A nanobody against muconolactone delta-isomerase, replacement by replacement

A histidine on one of the helices of muconolactone delta-isomerase lies at the center of the site this nanobody covers. Its ring can both hydrogen-bond and pack against other side chains, and in the starting model it does both. All structures and binding effects described here, however believable, are computed predictions and have not been measured.

The target sequence: MPHEYLVNIHIQVPASLPPSELDELRRRERDTAQHLAATGHLVRLWRVPGEWANWGLWRAENETELEALLSTLPLRPFMRITVHPTGPHPSDPLATGQ

The starting nanobody: QVQLQESGGGLVQPGGSLRLSCAASGSSVSDLSVGWYRQDPGKGRELVALITTGGAAGYAGSVKGRFTISRDNAKNTVYLEMSSLKPEDTAVYYCNAVDFRRGSRGKVFWGQGTQVTVSS

Folding the sequences together gives this model.
């Protein structure tokens, strides 16, 4: 069964990176993330207000697969990543459904 | 309806090369975001490479520098060129495609898989 992970990503690019190259990387990042979302790996994504950072809910078989998924992102070289495994909670309001 | 057909798998020695093909029908491959996955028996699939409609290519860390994904619109095919193959690359390789033209969530199609075996 796939596991779920809360992933915190902070992005910092070199000041020397030309703006046009950064714009291209951001476009490619979004397109890649859309593929990962459509295939069920990226479930939710939240912006951290005021920072170039996010929290994502990811699905992968294990942390090795999770790293493989993250490695396909064009901005991966500029990411600082923290991974937090999660599991079902009996008090999850969404788990009751009713 | 998009259909995908993988080919090009086989038995190869360590250090060898193979080129996998993912031929699309029912849509132009230029309209699709295409990924290659691999799967060991009894395990989940691992994303190996993807190429978006905009042409961005991404790779899993374990294959960077050895594998190349590309798209040939004239042949309506996506390729995975694999070089410096290792026994650890042994798996069934699957392609998938995501068609975003019918909504922002995209519709996903999978191929049937092709076996790659890297062995002495």
């Amino acid at each position: 069964m796939p596991h779920e992970y809360l992933v915190n990503i902070h992005i910092q690019v070199p000041a020397s990176l030309p703006p046009s190259e950064l714009d291209e990387l951001r476009r490619r990042e979004r397109d890649t993330a859309q593929h990962l979302a459509a295939t069920g790996h990226l479930v939710r994504l939240w912006r951290v207000p005021g920072e170039w950072a996010n929290w994502g809910l990811w699905r992968a078989e294990n942390e090795t697969e999770l790293e493989a998924l993250l490695s396909t992102l064009p901005l991966r070289p500029f990411m600082r990543i923290t991974v937090h495994p999660t599991g079902p909670h009996p008090s999850d309001p969404l788990a009751t459904g009713q | 309806q998009v259909q995908l057909q993988e080919s090009g798998g086989g038995l190869v020695q360590p250090g060898g090369s193979l080129r996998l093909s993912c031929a699309a029908s029912g849509s132009s491959v230029s309209d699709l975001s295409v990924g290659w996955y691999r799967q060991d028996p009894g395990k989940g699939r691992e994303l190996v490479a993807l190429i978006t409609t905009g042409g961005a290519a991404g790779y899993a860390g374990s294959v960077k520098g050895r594998f190349t994904i590309s798209r040939d619109n004239a042949k309506n095919t996506v390729y995975l060129e694999m070089s410096s193959l290792k026994p650890e690359d042994t798996a069934v390789y699957y392609c998938n495609a995501v068609d975003f033209r019918r909504g922002s969530r995209g519709k996903v199609f999978w191929g049937q898989g092709t076996q790659v075996t890297v062995s002495s």

Residues are numbered sequentially along each chain, not by an antibody scheme. The histidine is the target's His35, and the binder surrounds it with Ser33 from the CDR1 loop, Leu50 from CDR2, and Asn96 and Val98 from CDR3. Each variant is built on the incumbent, the best design so far, and compared with it.

The binder's Ala56, in CDR2, rests against the target's Arg28. Were the binder to carry A56S, how would it fare? Likely better than the starting design. Serine keeps the packing and adds a hydrogen bond to Arg28, so a small hydroxyl seems to suit this polar neighbor. A56S is carried forward.

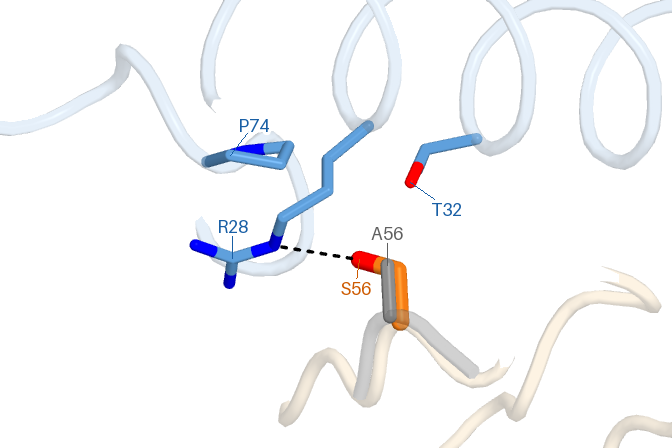
A56S beside the target's Arg28, Thr32 and Pro74, with the old side chain in gray, the new one in orange and target residues in blue. Throughout, dashed lines are the polar contacts of just the one model drawn; some don't hold up in repeat predictions, and the text doesn't count them.

Also in CDR2, Thr52 packs against the target's Asp31, while Gly58 only grazes its Thr72. Is binding stronger or weaker with T52D/G58S? Weaker, the prediction says. Ser58 hydrogen-bonds to the target's Arg28 and Asp52 forms a salt bridge with its Arg27, but Asp52 also brings a negative charge close to Asp31. That repulsion may be the cost, though the replacements are not separated, and the binder's Tyr37 also loses its bond to the target's His41.

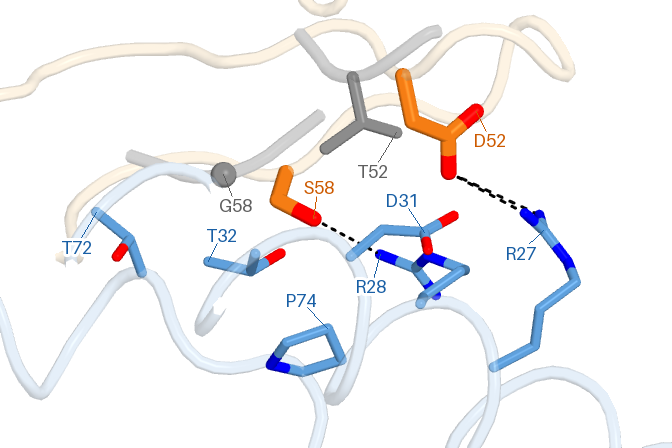
T52D/G58S with the target's Arg27, Arg28, Asp31 and Thr32.

The binder's Ser33 both hydrogen-bonds to and packs against the target's His35. Does S33K strengthen the hold? No, predicted binding gets much weaker. Lysine reaches the target's His41 and forms a salt bridge with its Glu65, but abandons His35, and contacts with the target's Arg28, Ala68 and Leu69 disappear. The long side chain probably cannot fit where serine does.

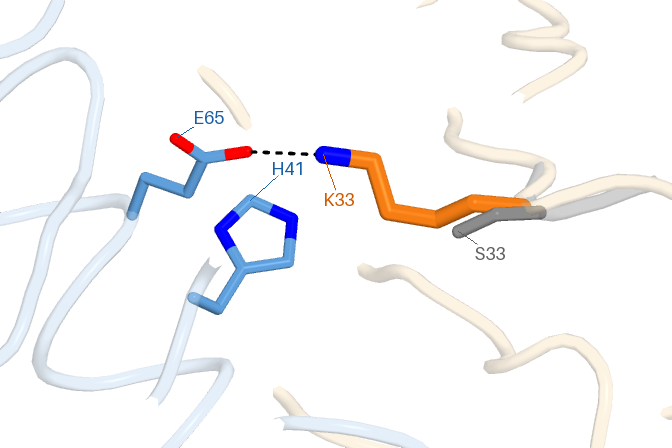
S33K with the target's His41 and Glu65, the old binder superposed on the new pose.

The binder's Gly58 just brushes the target's Thr72, and Asp99 in CDR3 has no lasting contact. Is G58E/D99L better, worse or the same? Better, as modelled. Glu58 forms a salt bridge with the target's Arg28 and packs against its Thr72 and Pro74, while the binder's Ser56 switches its hydrogen bond to the target's Arg27. Leu99 finds no partner, so the glutamate is the likelier contributor, although this pair alone cannot prove it. Both replacements join the incumbent.

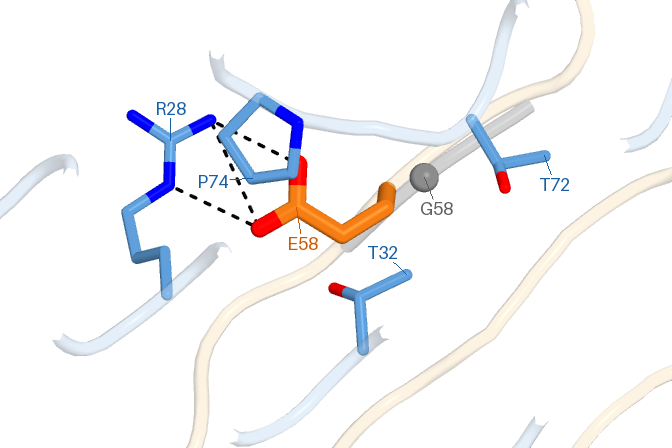
G58E with the target's Arg28, Thr32, Thr72 and Pro74.

Next door in CDR2, Tyr59 makes only glancing contact with the target's Ser71 and Thr72. How would a binder carrying Y59D fare? Likely far worse than the incumbent. Aspartate grazes the same residues, so the contacts offer no explanation. The aromatic ring may support the nanobody's own structure.

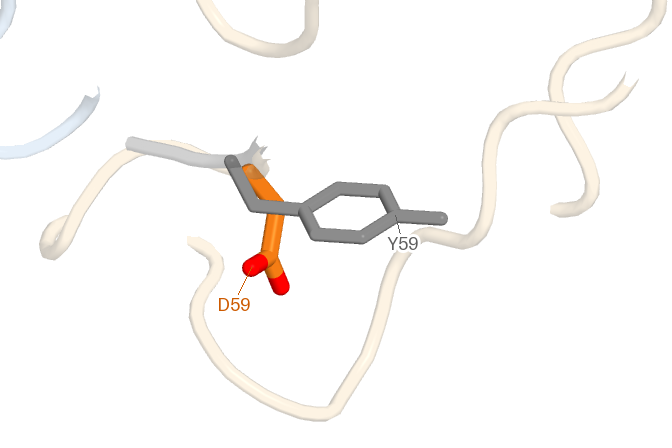
Y59D, with no target residue near enough to draw.

The binder's Glu58 pairs with the target's Arg28 and lies against its Thr72 and Pro74. Which word fits binding with E58N, stronger or weaker? Weaker, by prediction. Asparagine keeps the packing and hydrogen-bonds to the target's Thr32, but the salt bridge is gone, as is the bond from the binder's Ser56 to the target's Arg27. This lone replacement suggests that the negative charge matters.

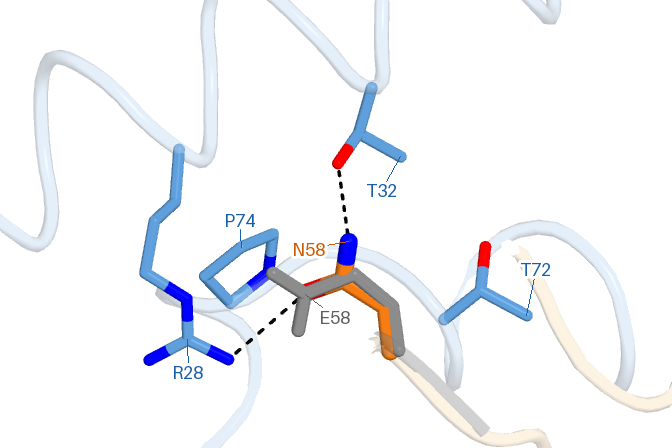
E58N with the target's Arg28, Thr32, Thr72 and Pro74.

In CDR1, the binder's Val34 is at the edge of the target's His35, while Ser56 and Glu58 engage the target's Arg27 and Arg28. Does V34I/S56G/E58N tighten the grip? No, binding is expected to weaken. Ile34 stays marginal, and Gly56 gives up the bond to Arg27 and most contact with Arg28. Asn58 now hydrogen-bonds to both Arg28 and Thr32 of the target, but neutral bonds apparently do not make up for what is removed.

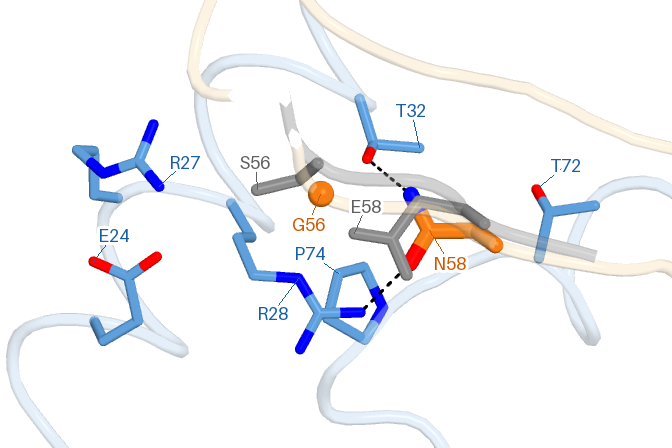
E58N and S56G with the target's Glu24, Arg27, Arg28, Thr32, Thr72 and Pro74.

The binder's Ser33 holds the target's His35, and Ser56 sits against its Arg27 and Arg28. Is S33N/S56Y an improvement, a setback or neither? A large setback in the prediction. The model cannot place this binder with confidence, so no new contacts can be trusted. Both replacements enlarge a small residue at the interface, which suggests crowding, but either could be responsible.

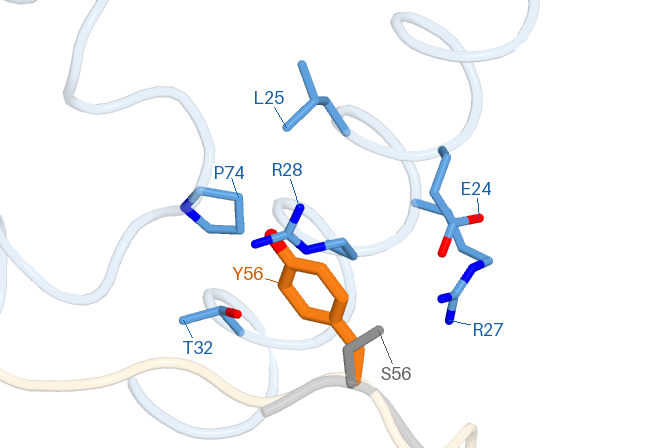
S56Y, with the variant superposed on the earlier design's pose, near the target's Glu24, Arg27 and Arg28.

The binder's Glu58 still makes its salt bridge to the target's Arg28, alongside Thr72 and Pro74. How would E58W fare there? Likely far worse than the incumbent. Tryptophan hydrogen-bonds to the target's Ser71 and packs on Ser71 and Thr72, but cannot pair with the arginine. The binder's Leu47 also loses the target's Leu69 and Thr72, and Leu50 loses Thr32, as though the bulky ring props the surfaces apart.

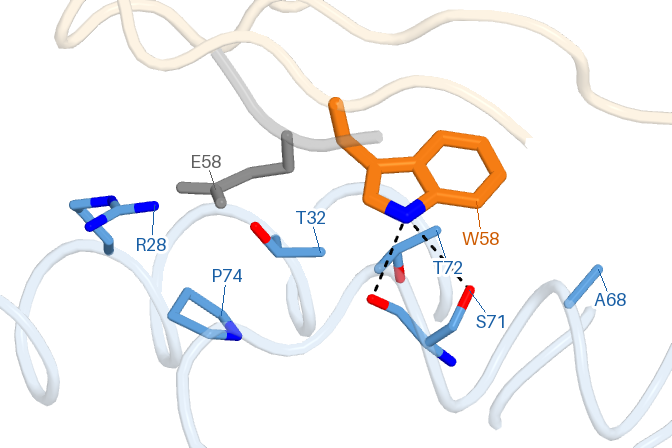
E58W with the target's Arg28, Ser71, Thr72 and Pro74.

The binder's Leu50 packs against the target's Thr32 and His35, and Arg105 in CDR3 skims its Ala37 and Ala38. Stronger or weaker with L50F/R105H? Much weaker, as computed. His105 has no lasting contact. Phe50 keeps leucine's partners and also reaches the target's Thr72, but the binder's Asn96 loses its bond to His35 and Ser33 loses part of its hold there. The larger ring may disturb the fit around the histidine, though R105H could contribute.

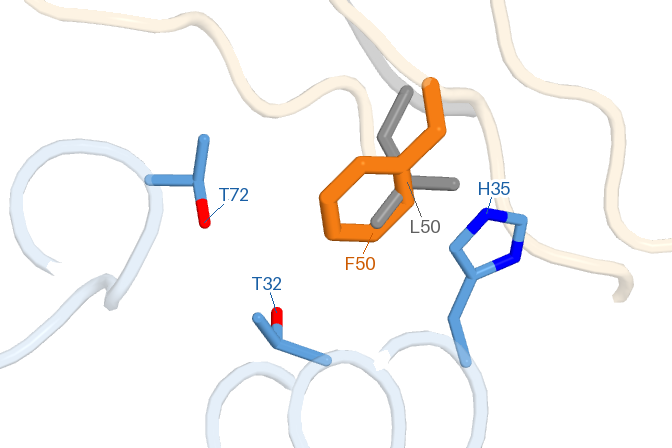
L50F with the target's Thr32, His35 and Thr72.

Leu50 lies on the target's Thr32 and His35, the binder's Ala57 grazes Arg28, and Phe100 in CDR3 packs on the target's Gln34. Does L50F/A57E/F100Q strengthen binding? No, it is predicted to become much weaker. Gln100 keeps the Gln34 contact, Glu57 finds no partner, and Phe50 again reaches Thr72 while the backbone of the binder's Ser33 lets go of His35. The recurrence casts suspicion on Phe50 without isolating it.

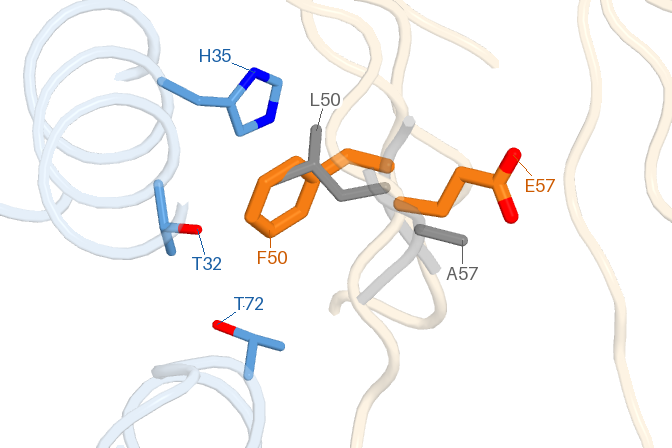
L50F and A57E with the target's Thr32, His35 and Thr72.

Neither Thr53 in CDR2 nor Ser104 in CDR3 is in steady contact with the target. Is T53I/S104D better, worse or the same? Far worse, according to the model. The new side chains make no lasting contact either, yet the binder shifts position and its Ser56 loses the target's Arg27. The contacts do not reveal what drives the shift.

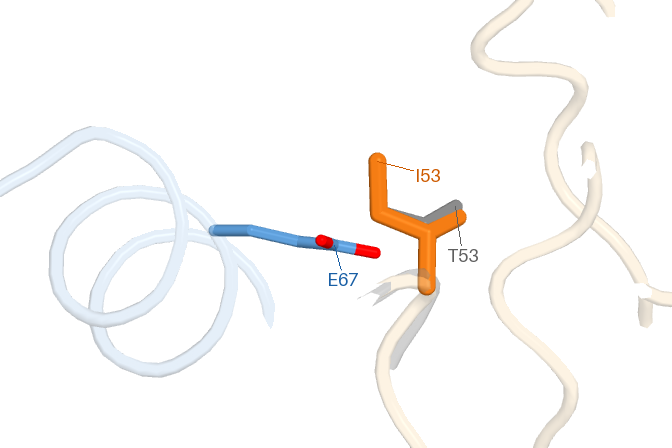
T53I with the target's Glu67, the old binder superposed on the new pose.

Like Thr53, the binder's Arg102 in CDR3 has no regular partner on the target. How would T53I/R102Y fare? Likely on par with the incumbent. Neither new residue engages the target, and the bond from the binder's Ser56 to the target's Arg27 is lost at no evident cost. Since isoleucine is tolerated here, S104D becomes the likelier cause of the previous result.

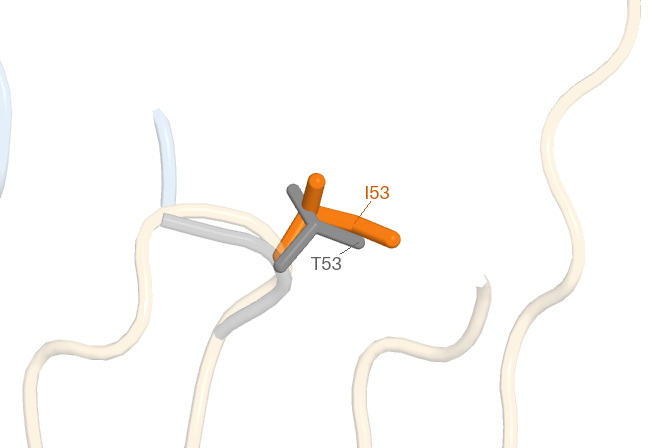
T53I, with no target residue close enough to show.

Gly54 in CDR2 sits at the fringe of the target's Arg27 and Asp31. Is binding with G54S stronger or weaker? Neither; it is predicted to be about equal. Serine hydrogen-bonds to both residues, but such bonds may merely replace those made with water. The incumbent keeps its glycine.

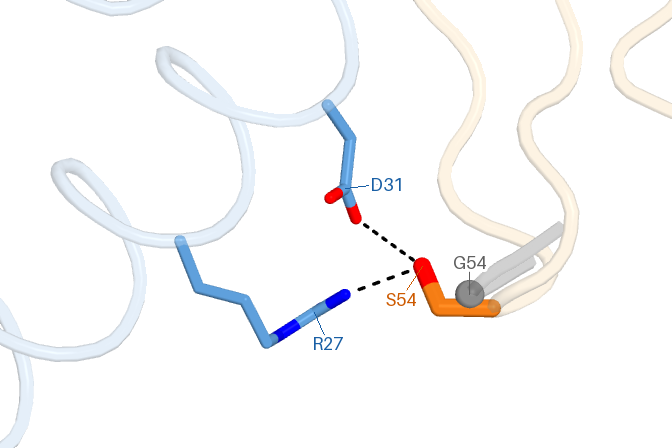
G54S with the target's Arg27 and Asp31.

The binder's Thr52 leans on the target's Asp31. Does T52S strengthen the hold? No, modelled binding stays roughly where it was. Serine keeps that contact, and the binder's Glu58 adds packing against the target's Arg28. Threonine's methyl group seems dispensable, but with no gain, Thr52 stays.

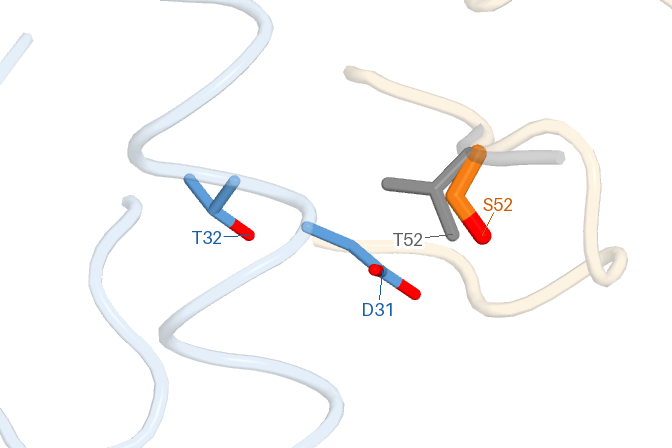
T52S with the target's Asp31 and Thr32.

The binder's Val34 only brushes the target's His35, and neither Thr53 nor CDR3's Arg101 has a steady contact. Is V34P/T53I/R101T better, worse or the same? Better, by prediction. Pro34 remains marginal, Ile53 grazes the target's Asp31 and Gln34, and Thr101 finds no partner. Elsewhere the binder's Thr52 takes over from Leu50 on the target's Thr32, Phe100 regains Ala38, and Lys64 bonds to the backbone of Ser71, while Ser33 loses some contact with His35. The loops may settle differently, but no single replacement can be credited. All three are kept.

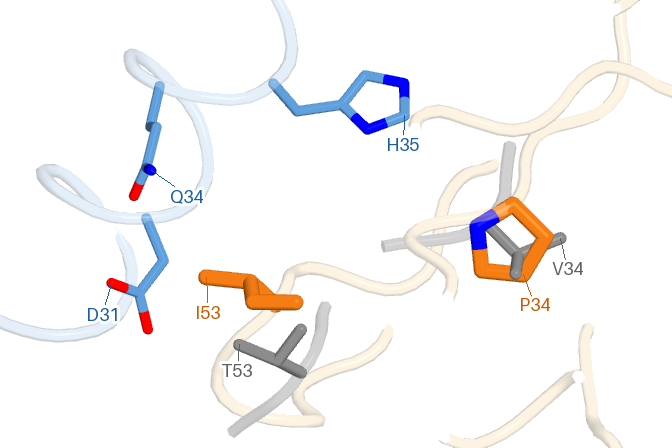
V34P and T53I with the target's Asp31, Gln34 and His35.

The best design overall therefore carries V34P/T53I/A56S/G58E/D99L/R101T. It is predicted to bind far better than the start, with a confidently modelled interface.

Its sequence: QVQLQESGGGLVQPGGSLRLSCAASGSSVSDLSPGWYRQDPGKGRELVALITIGGSAEYAGSVKGRFTISRDNAKNTVYLEMSSLKPEDTAVYYCNAVLFTRGSRGKVFWGQGTQVTVSS

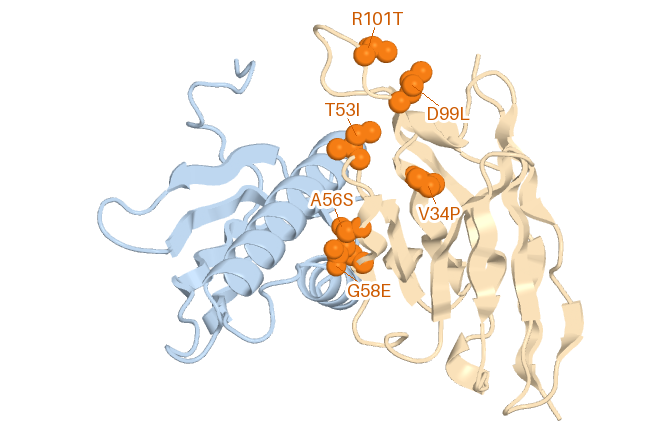
The final complex, with the target in pale blue, the binder in pale orange and side chains that differ from the start as orange spheres.

What does this target want from a binder? The predictions favor glutamate at binder position 58, where it pairs with the target's Arg28, and a small serine at 56 against the same arginine. Around the target's His35 they favor serine at 33 and leucine at 50, and beside its Asp31 a small neutral residue, threonine or serine, at 52. Tyr59 is worth keeping despite its slight contact. The final model also rests the binder's Val98, Phe100 and Val108 on the target's Gln34, Ala38 and Thr39, and its framework Tyr37 and Leu47 on His41, Leu69 and Thr72, though none of these is tested alone.

The predictions disfavor lysine at binder position 33, asparagine or tryptophan at 58 and aspartate at 59. With less certainty, because they come with other replacements, they also argue against phenylalanine at 50, tyrosine at 56, asparagine at 33 and aspartate at 52 or 104. A new hydrogen bond or salt bridge does not by itself improve predicted binding, least of all when it costs the fit around the target's His35 or the charge pairing with its Arg28.